# Editing a minibinder against a bacterial cytochrome c

The target is a bacterial cytochrome c of the mono- and diheme group: MSRRCLIVLAGVLATSASTAQVPSPLDPATVEAGRAIYGENCVACHGERGQGAENWRQPDENGNLPPPPHDASGHAWRHPDAVLYHMVLDGWRDPFNKMEDLTMPPFEGVLEPREIRAVLIYVKTLWTPEQRAAQAEESRDRPFPDEAHTPVGHGRP

The starting binder is a 66-residue minibinder: MSKEEREFRKEVKEVIKRNKENNPYERVDSDEVLEVAQKIFDENGGDKKEAMKAFRIVFLDFYGQI

A model of the two together, with the target as the first chain:
Amino acid sequence: MSRRCLIVLAGVLATSASTAQVPSPLDPATVEAGRAIYGENCVACHGERGQGAENWRQPDENGNLPPPPHDASGHAWRHPDAVLYHMVLDGWRDPFNKMEDLTMPPFEGVLEPREIRAVLIYVKTLWTPEQRAAQAEESRDRPFPDEAHTPVGHGRP
Amino acid sequence: MSKEEREFRKEVKEVIKRNKENNPYERVDSDEVLEVAQKIFDENGGDKKEAMKAFRIVFLDFYGQI
Repeated sequence: MSRRCLIVLAGVLATSASTAQVPSPLDPATVEAGRAIYGENCVACHGERGQGAENWRQPDENGNLPPPPHDASGHAWRHPDAVLYHMVLDGWRDPFNKMEDLTMPPFEGVLEPREIRAVLIYVKTLWTPEQRAAQAEESRDRPFPDEAHTPVGHGRP
Repeated sequence: MSKEEREFRKEVKEVIKRNKENNPYERVDSDEVLEVAQKIFDENGGDKKEAMKAFRIVFLDFYGQI
């Protein structure tokens, strides 16, 4: 499959449809919590349905990319859980833009680890079953960090 | 290798480095990415500016943006 990184060539990621394994269902309580967090923290940029900005592939006058879709039409589903988690936690900088501006703000200190996980679990509801399965496979060895699963009432320093 | 090609490859390597610093959990096979970038460079007639524009679209489709 490493030669299949040739797939990168065409701007098409041909996920090998070795999606014979169905990913575990998303916990409904976590989805609902994530939906609320998304509405409060993400919708202003990414849209009510996670559809992103119009012309999101087109840099603006400063070379900054508009907010991408989080739904099936974007490419958030291509990233494993650990990568998505850290994009939300630390923000995201376009590596092609030499000005080093963050175009996705960091949510460290704004959302708790459990809340970052919850909002990302909600985002998974916006994907196709195939995208979910592919993303789950990529996440097996790059999961959410342990602190994102911290049980209620166990504040650890 | 031509001067234009060397400069292009150097810029691609810098993009890969910045991407890894941006998110240490992202796995990027630098050799495979550079190979893809080289093909894009050749497909754009060795024009560094046009190749970089095309490469940006392809790279970010796989490794960036949220």

The site centers on a target loop running from W92 to F96, which meets helices 1 and 3 of the binder. The binder loop after helix 1 lies against a target helix bearing V83 and H86, while the binder's C-terminal end reaches target H75, R78 and H79.

All structures and binding effects here are computed predictions, not measurements. Each design edits the parent sequence, meaning the best one so far, and is compared with it.

## D61T

Binder D61, in helix 3, forms salt bridges with target R57 and R78. Against the target, the D61T form is predicted to perform on a par with the parent sequence, which stays. Threonine hydrogen-bonds to target R57, and binder F62 now rests against target R78, perhaps offsetting the lost charge pairs.

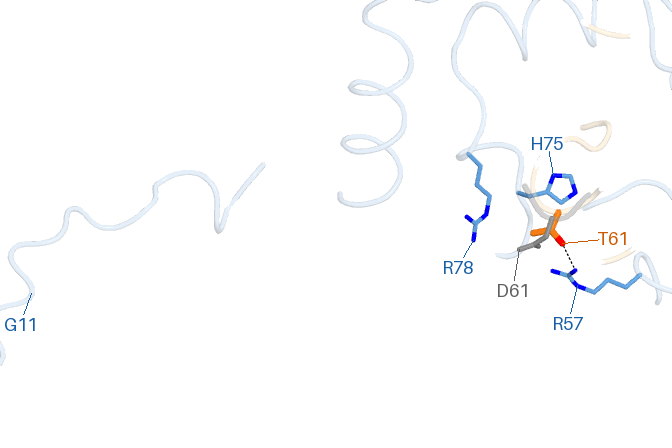
D61T near target R57, H75 and R78, with the old side chain gray, the new one orange and target residues blue. Here and below, any dashes link polar atoms that lie close in one sampled model; the description keeps to bonds found in a majority of the models.

## V15S

Binder V15, in helix 1, lies against target P95 and F96. Predicted binding deteriorates after V15S, and the edit is dropped. Serine touches only F96, and a polar side chain is probably a poor partner for these two nonpolar rings.

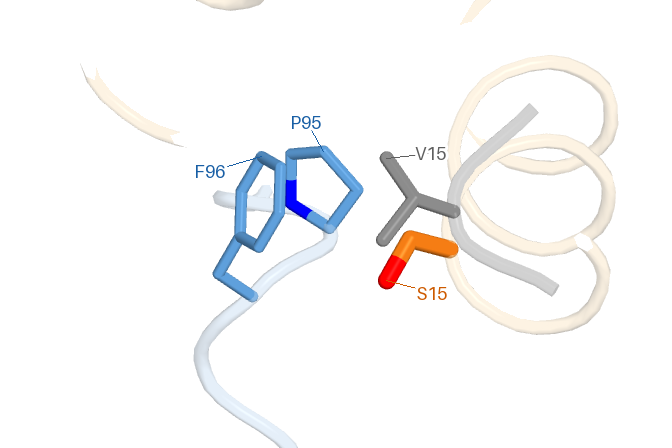
V15S beside target P95 and F96.

## Y25H

Binder Y25, in the loop after helix 1, contacts target A82, V83 and H86, and its backbone hydrogen-bonds to target R142. I read Y25H as a non-event for predicted binding, so tyrosine stays. Histidine keeps only H86 but adds a hydrogen bond to it, which may compensate for its shorter reach.

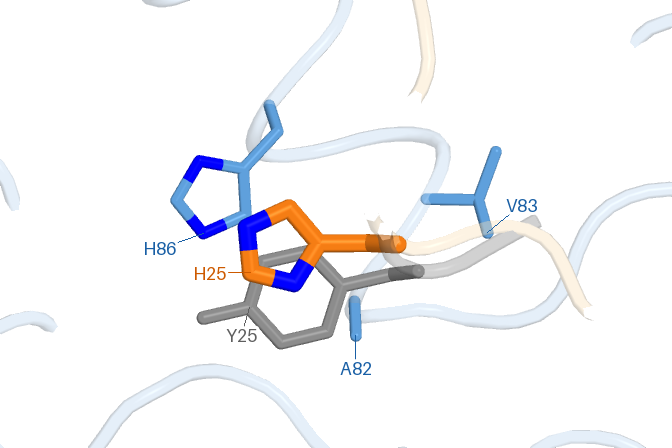
Y25H with target A82, V83 and H86.

## R27K

Binder R27, in the same loop, pairs with target D141 and lies against the like-charged R142. The R27K form is expected to bind about as well as the parent sequence and is not kept. Lysine preserves the charge and all these contacts, the likely reason so little changes.

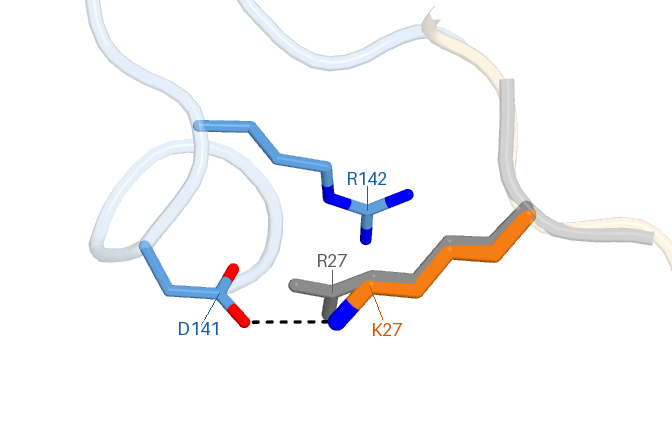
R27K next to target D141 and R142.

## F55P

Binder F55, in helix 3, leans on target F96. Computed binding deteriorates sharply after F55P, which is discarded. Proline hardly reaches F96. It also lacks the backbone NH that a helix needs, so the cost may combine lost aromatic contact with a strained helix.

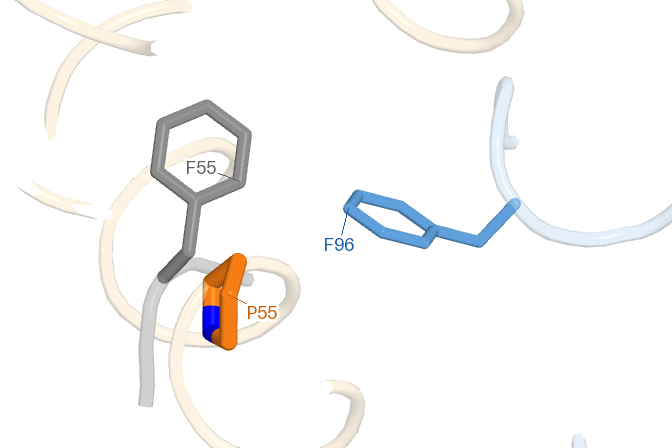
F55P and target F96.

## F59Y

Binder F59, one helical turn along, also touches target F96. As I see it, F59Y makes no real difference to modelled binding, and the parent sequence stands. Tyrosine keeps the ring contact, and there appears to be room for its hydroxyl.

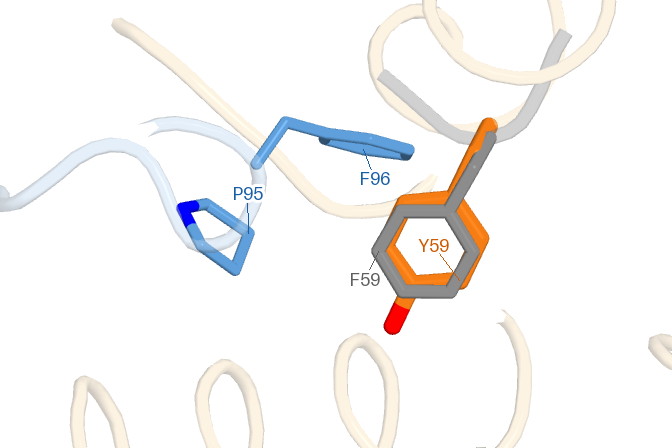
F59Y near target P95 and F96.

## R56N

Binder R56, in helix 3, forms a salt bridge with target D94, hydrogen-bonds to the backbone of target G63, and touches target P59 and F96. The R56N form is predicted to perform far worse than the parent sequence and is dropped. Asparagine retains only F96, and binder M52 and F55 lose contact with that ring. Arginine's length and charge probably anchor this part of the helix.

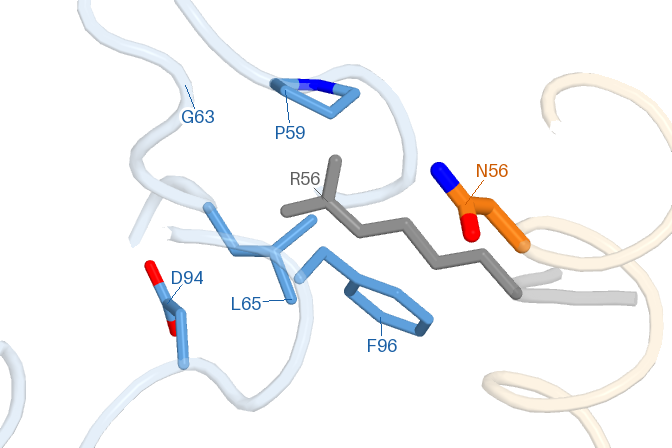
R56N among target P59, G63, L65, D94 and F96.

## N19Q+F62E

Binder N19, in helix 1, touches target P95, while binder F62, in helix 3, only grazes target R78 and H79. Predicted binding deteriorates severely after N19Q+F62E, and neither edit is adopted here. The binder has no reliable modelled placement, so contacts offer no explanation, and the two edits cannot be separated.

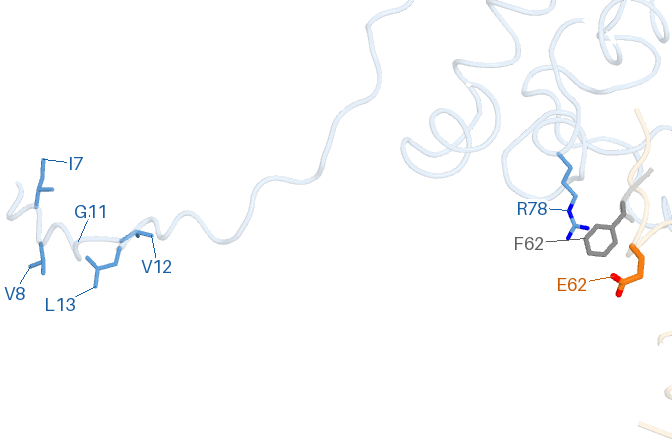
F62E with target I7, V8, G11, V12, L13 and R78.

## N23H

Binder N23, in the loop after helix 1, touches target V83 and hydrogen-bonds to its backbone. I take N23H to be neutral for predicted binding, so asparagine remains. Histidine instead contacts target W92 and R93, taking over a hydrogen bond to the R93 backbone from binder N22. This looks like an even trade.

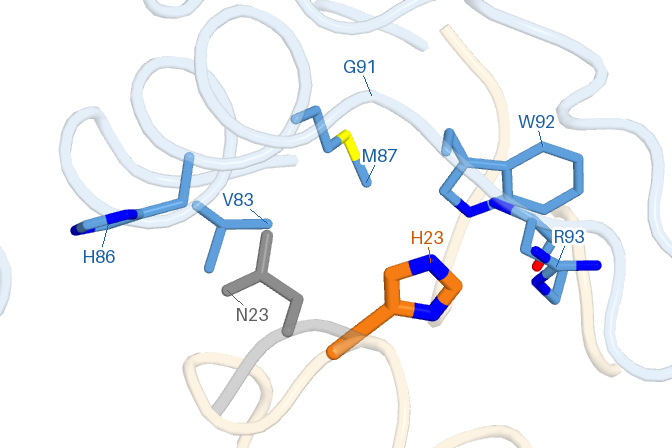
N23H near target V83, M87, W92 and R93.

## E26T

Binder E26, in that loop, rests against target V83. The E26T form is predicted to perform better than the parent sequence and takes its place. Threonine itself only brushes the target, but its neighbors rearrange. Binder Y25 gains target M87, and binder N23 gains target W92 and takes over the R93 backbone bond from binder N22. Removing a long, charged side chain from beside nonpolar residues may let the loop settle.

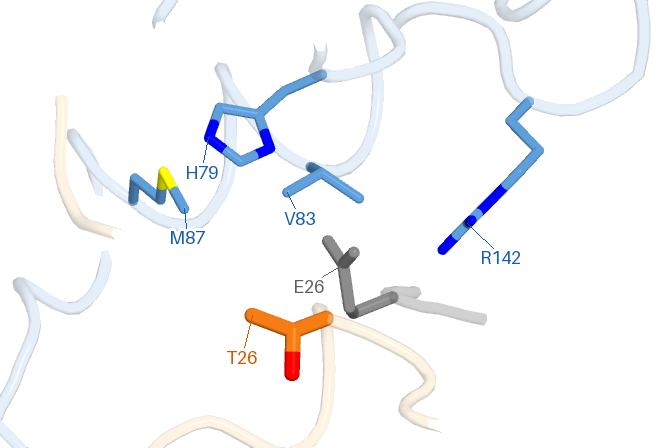
E26T beside target H79, V83, M87 and R142.

## R56D

In the new parent sequence, binder R56 still pairs with target D94 and touches target F96. Computed binding deteriorates drastically after R56D, so arginine stays. No dependable bound arrangement emerges. Aspartate would put a negative charge near D94, plausibly replacing attraction with repulsion.

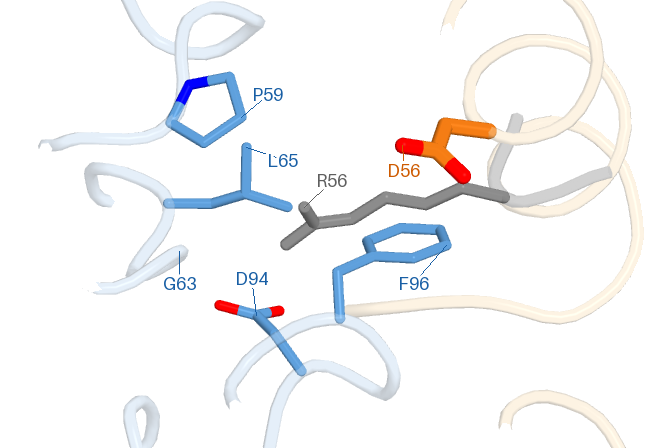
R56D with target P59, G63, L65, D94 and F96.

## N19Q+K39E

Binder N19 touches target P95, whereas binder K39, in helix 2, makes no lasting target contact. I count N19Q+K39E as a gain for predicted binding, and both edits enter the parent sequence.

Glutamine still touches P95, and glutamate makes no steady contact. Elsewhere, the backbone of binder Y63 gains a hydrogen bond to target W92, and binder I66 reaches target V88. Neither edit can be credited alone. Still, the result suggests that F62E, or its pairing with N19Q, caused the earlier loss.

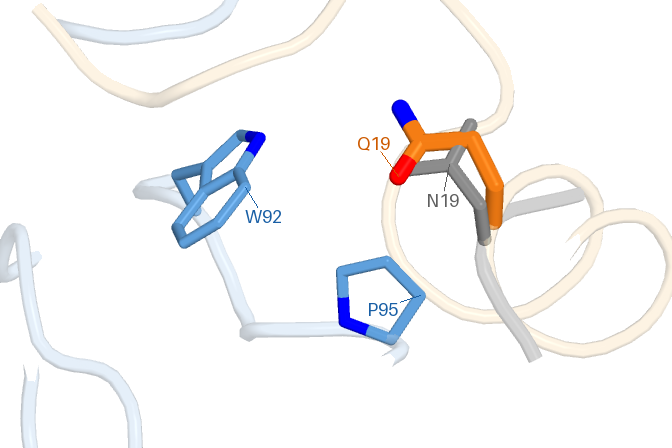
N19Q next to target W92 and P95.

## N22Y

Binder N22, at the end of helix 1, now simply touches target R93. The N22Y form is expected to outperform the parent sequence and replaces it. Tyrosine hydrogen-bonds to R93 and spreads across target R93, D94 and P95. A broad ring with a polar tip seems well matched to this mix of charged groups and nonpolar surface.

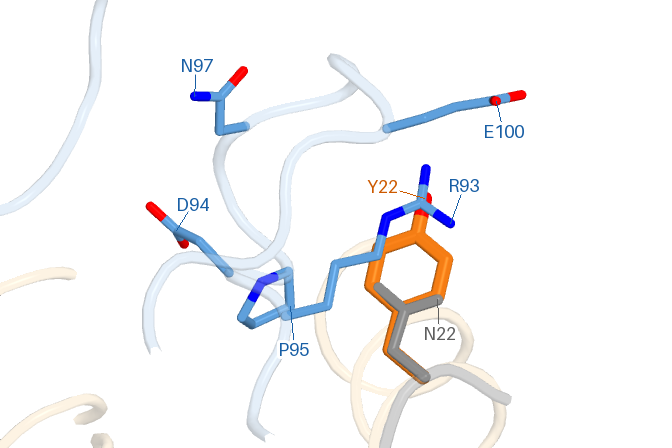
N22Y alongside target R93, D94, P95, N97 and E100.

## N23E+T26K

Binder N23 touches target W92 and hydrogen-bonds to the R93 backbone, while binder T26 skims target V83. Predicted binding deteriorates greatly after N23E+T26K, and the pair is dropped.

Glutamate contacts target M87 and hydrogen-bonds to W92, and lysine lies against V83. However, the R93 backbone bond disappears, as do hydrogen bonds from binder Y22, Y25 and Y63 to the target. Charges near this nonpolar patch may unsettle the loop, though either edit could be responsible.

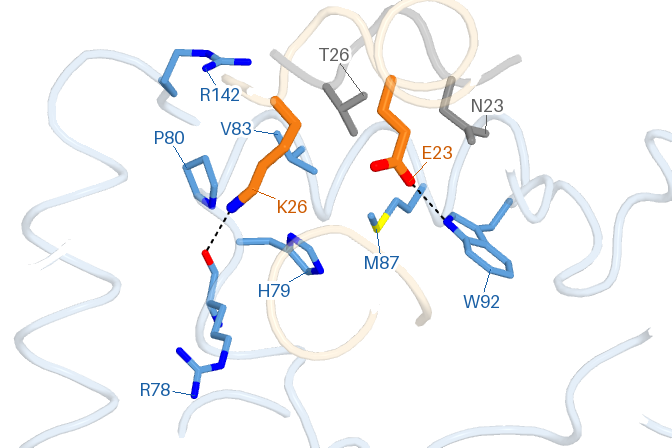
N23E+T26K near target V83, M87, W92 and R142.

## R18F+R56L

Binder R18, in helix 1, touches target P95 and hydrogen-bonds to its backbone, close to the like-charged target K98. Binder R56 meets target D94 and F96. To my eye, R18F+R56L is a large loss for modelled binding, so both arginines stay.

Phenylalanine contacts target P95 and K98, and leucine contacts target P59 and F96, but the hydrogen bond and salt bridge are gone. Losing the D94 pairing fits the other results at binder position 56, although R18F may contribute too.

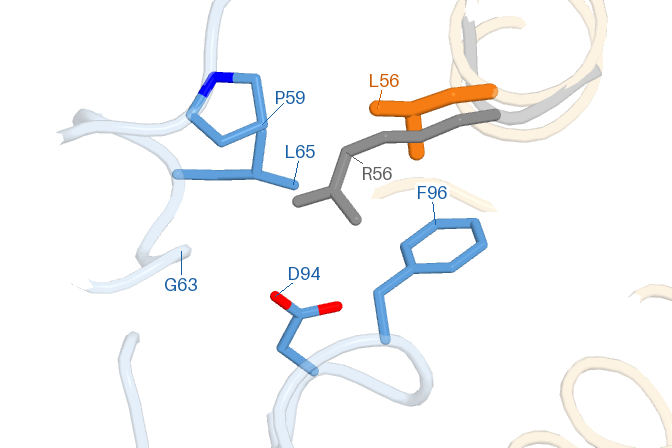
R56L among target P59, G63, L65, D94 and F96.

## Q19Y

Binder Q19 lies against target P95. The Q19Y form is predicted to perform much worse than the parent sequence and is set aside. Tyrosine keeps P95, but binder Y22 loses target D94, and binder N23 loses target W92 and R93. The ring probably crowds its neighbors out of position.

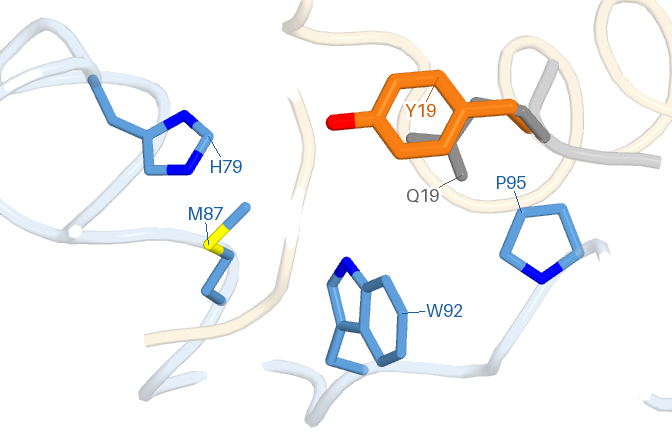
Q19Y with target H79, M87, W92 and P95.

## Y25R+T26V

Binder Y25 covers target V83, H86 and M87 and hydrogen-bonds to the backbone of target G91. Binder T26 is at the edge of contact with V83. Computed binding deteriorates after Y25R+T26V, leaving the parent sequence in place.

Arginine keeps H86 and forms a salt bridge with target D90, while valine picks up V83 and M87. These contacts may not repay the loss of the ring and its hydrogen bond, but each edit's share is unknown.

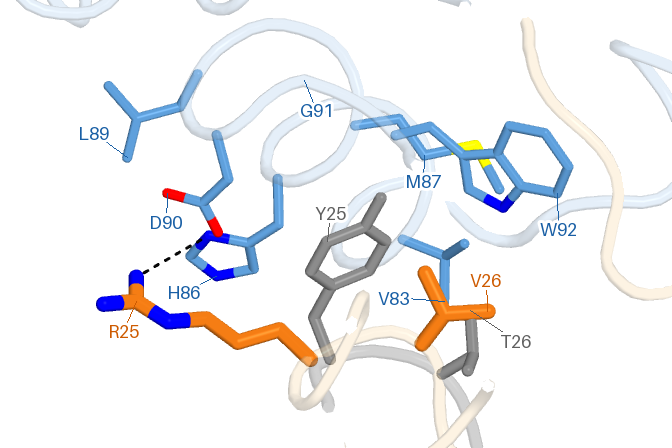
Y25R+T26V beside target V83, H86, M87, D90 and G91.

## V15Q

Binder V15 still contacts target P95 and F96. I see V15Q as a loss for predicted binding, and valine stays. Like serine, glutamine keeps F96 but loses P95. Since a shorter and a longer polar side chain both fall short, valine's nonpolar, branched shape is probably what matters.

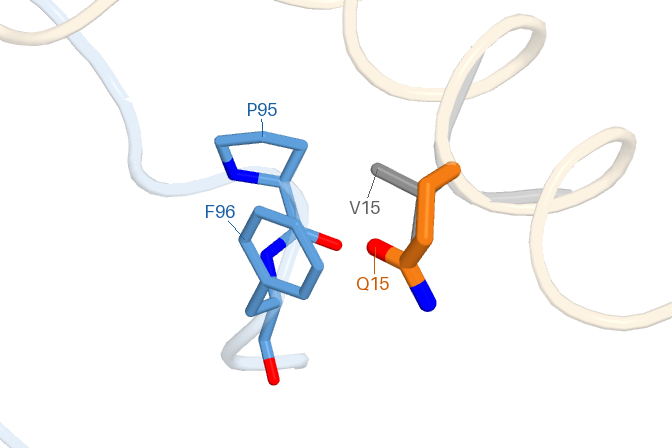
V15Q next to target P95 and F96.

## The best design

The best design carries N19Q+N22Y+E26T+K39E. It is predicted to bind far better than the starting binder, with a confidently modelled interface.

Its sequence is: MSKEEREFRKEVKEVIKRQKEYNPYTRVDSDEVLEVAQEIFDENGGDKKEAMKAFRIVFLDFYGQI

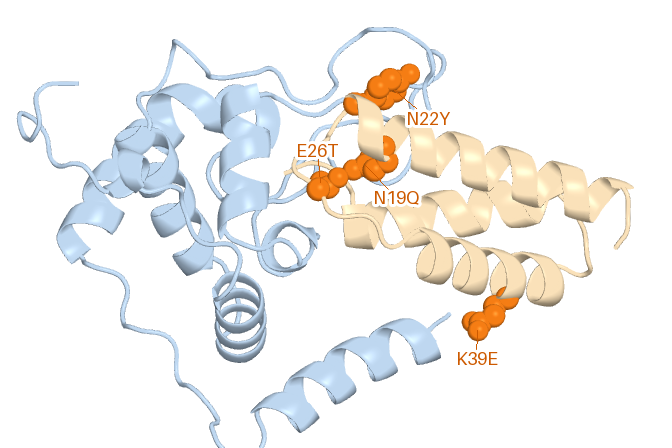
The whole final complex, with the target pale blue, the binder pale orange and side chains that differ from the start as orange spheres.

## What this target wants from a binder

The predictions favor nonpolar cover for target P95 and F96, supplied by binder V15, F55 and an aromatic residue at 59, where phenylalanine and tyrosine both serve. They also favor arginine at binder position 56, paired with target D94, and tyrosine at 22, spanning target R93 to P95.

Nearby, they favor a modest amide at binder position 19, threonine over glutamate at 26, and a ring at 25 against target H86. In the starting background, histidine is tolerated at binder positions 23 and 25, lysine at 27 and threonine at 61. The binder's Q65 and I66 add contacts around target W92 and M87, but their importance is untested.

The predictions argue against polar side chains at binder position 15, a bulky ring at 19, proline at 55 and giving up R56. F62E, R18F, and added charges at binder positions 23, 25 and 26 also call for caution, although each appears only in a paired edit.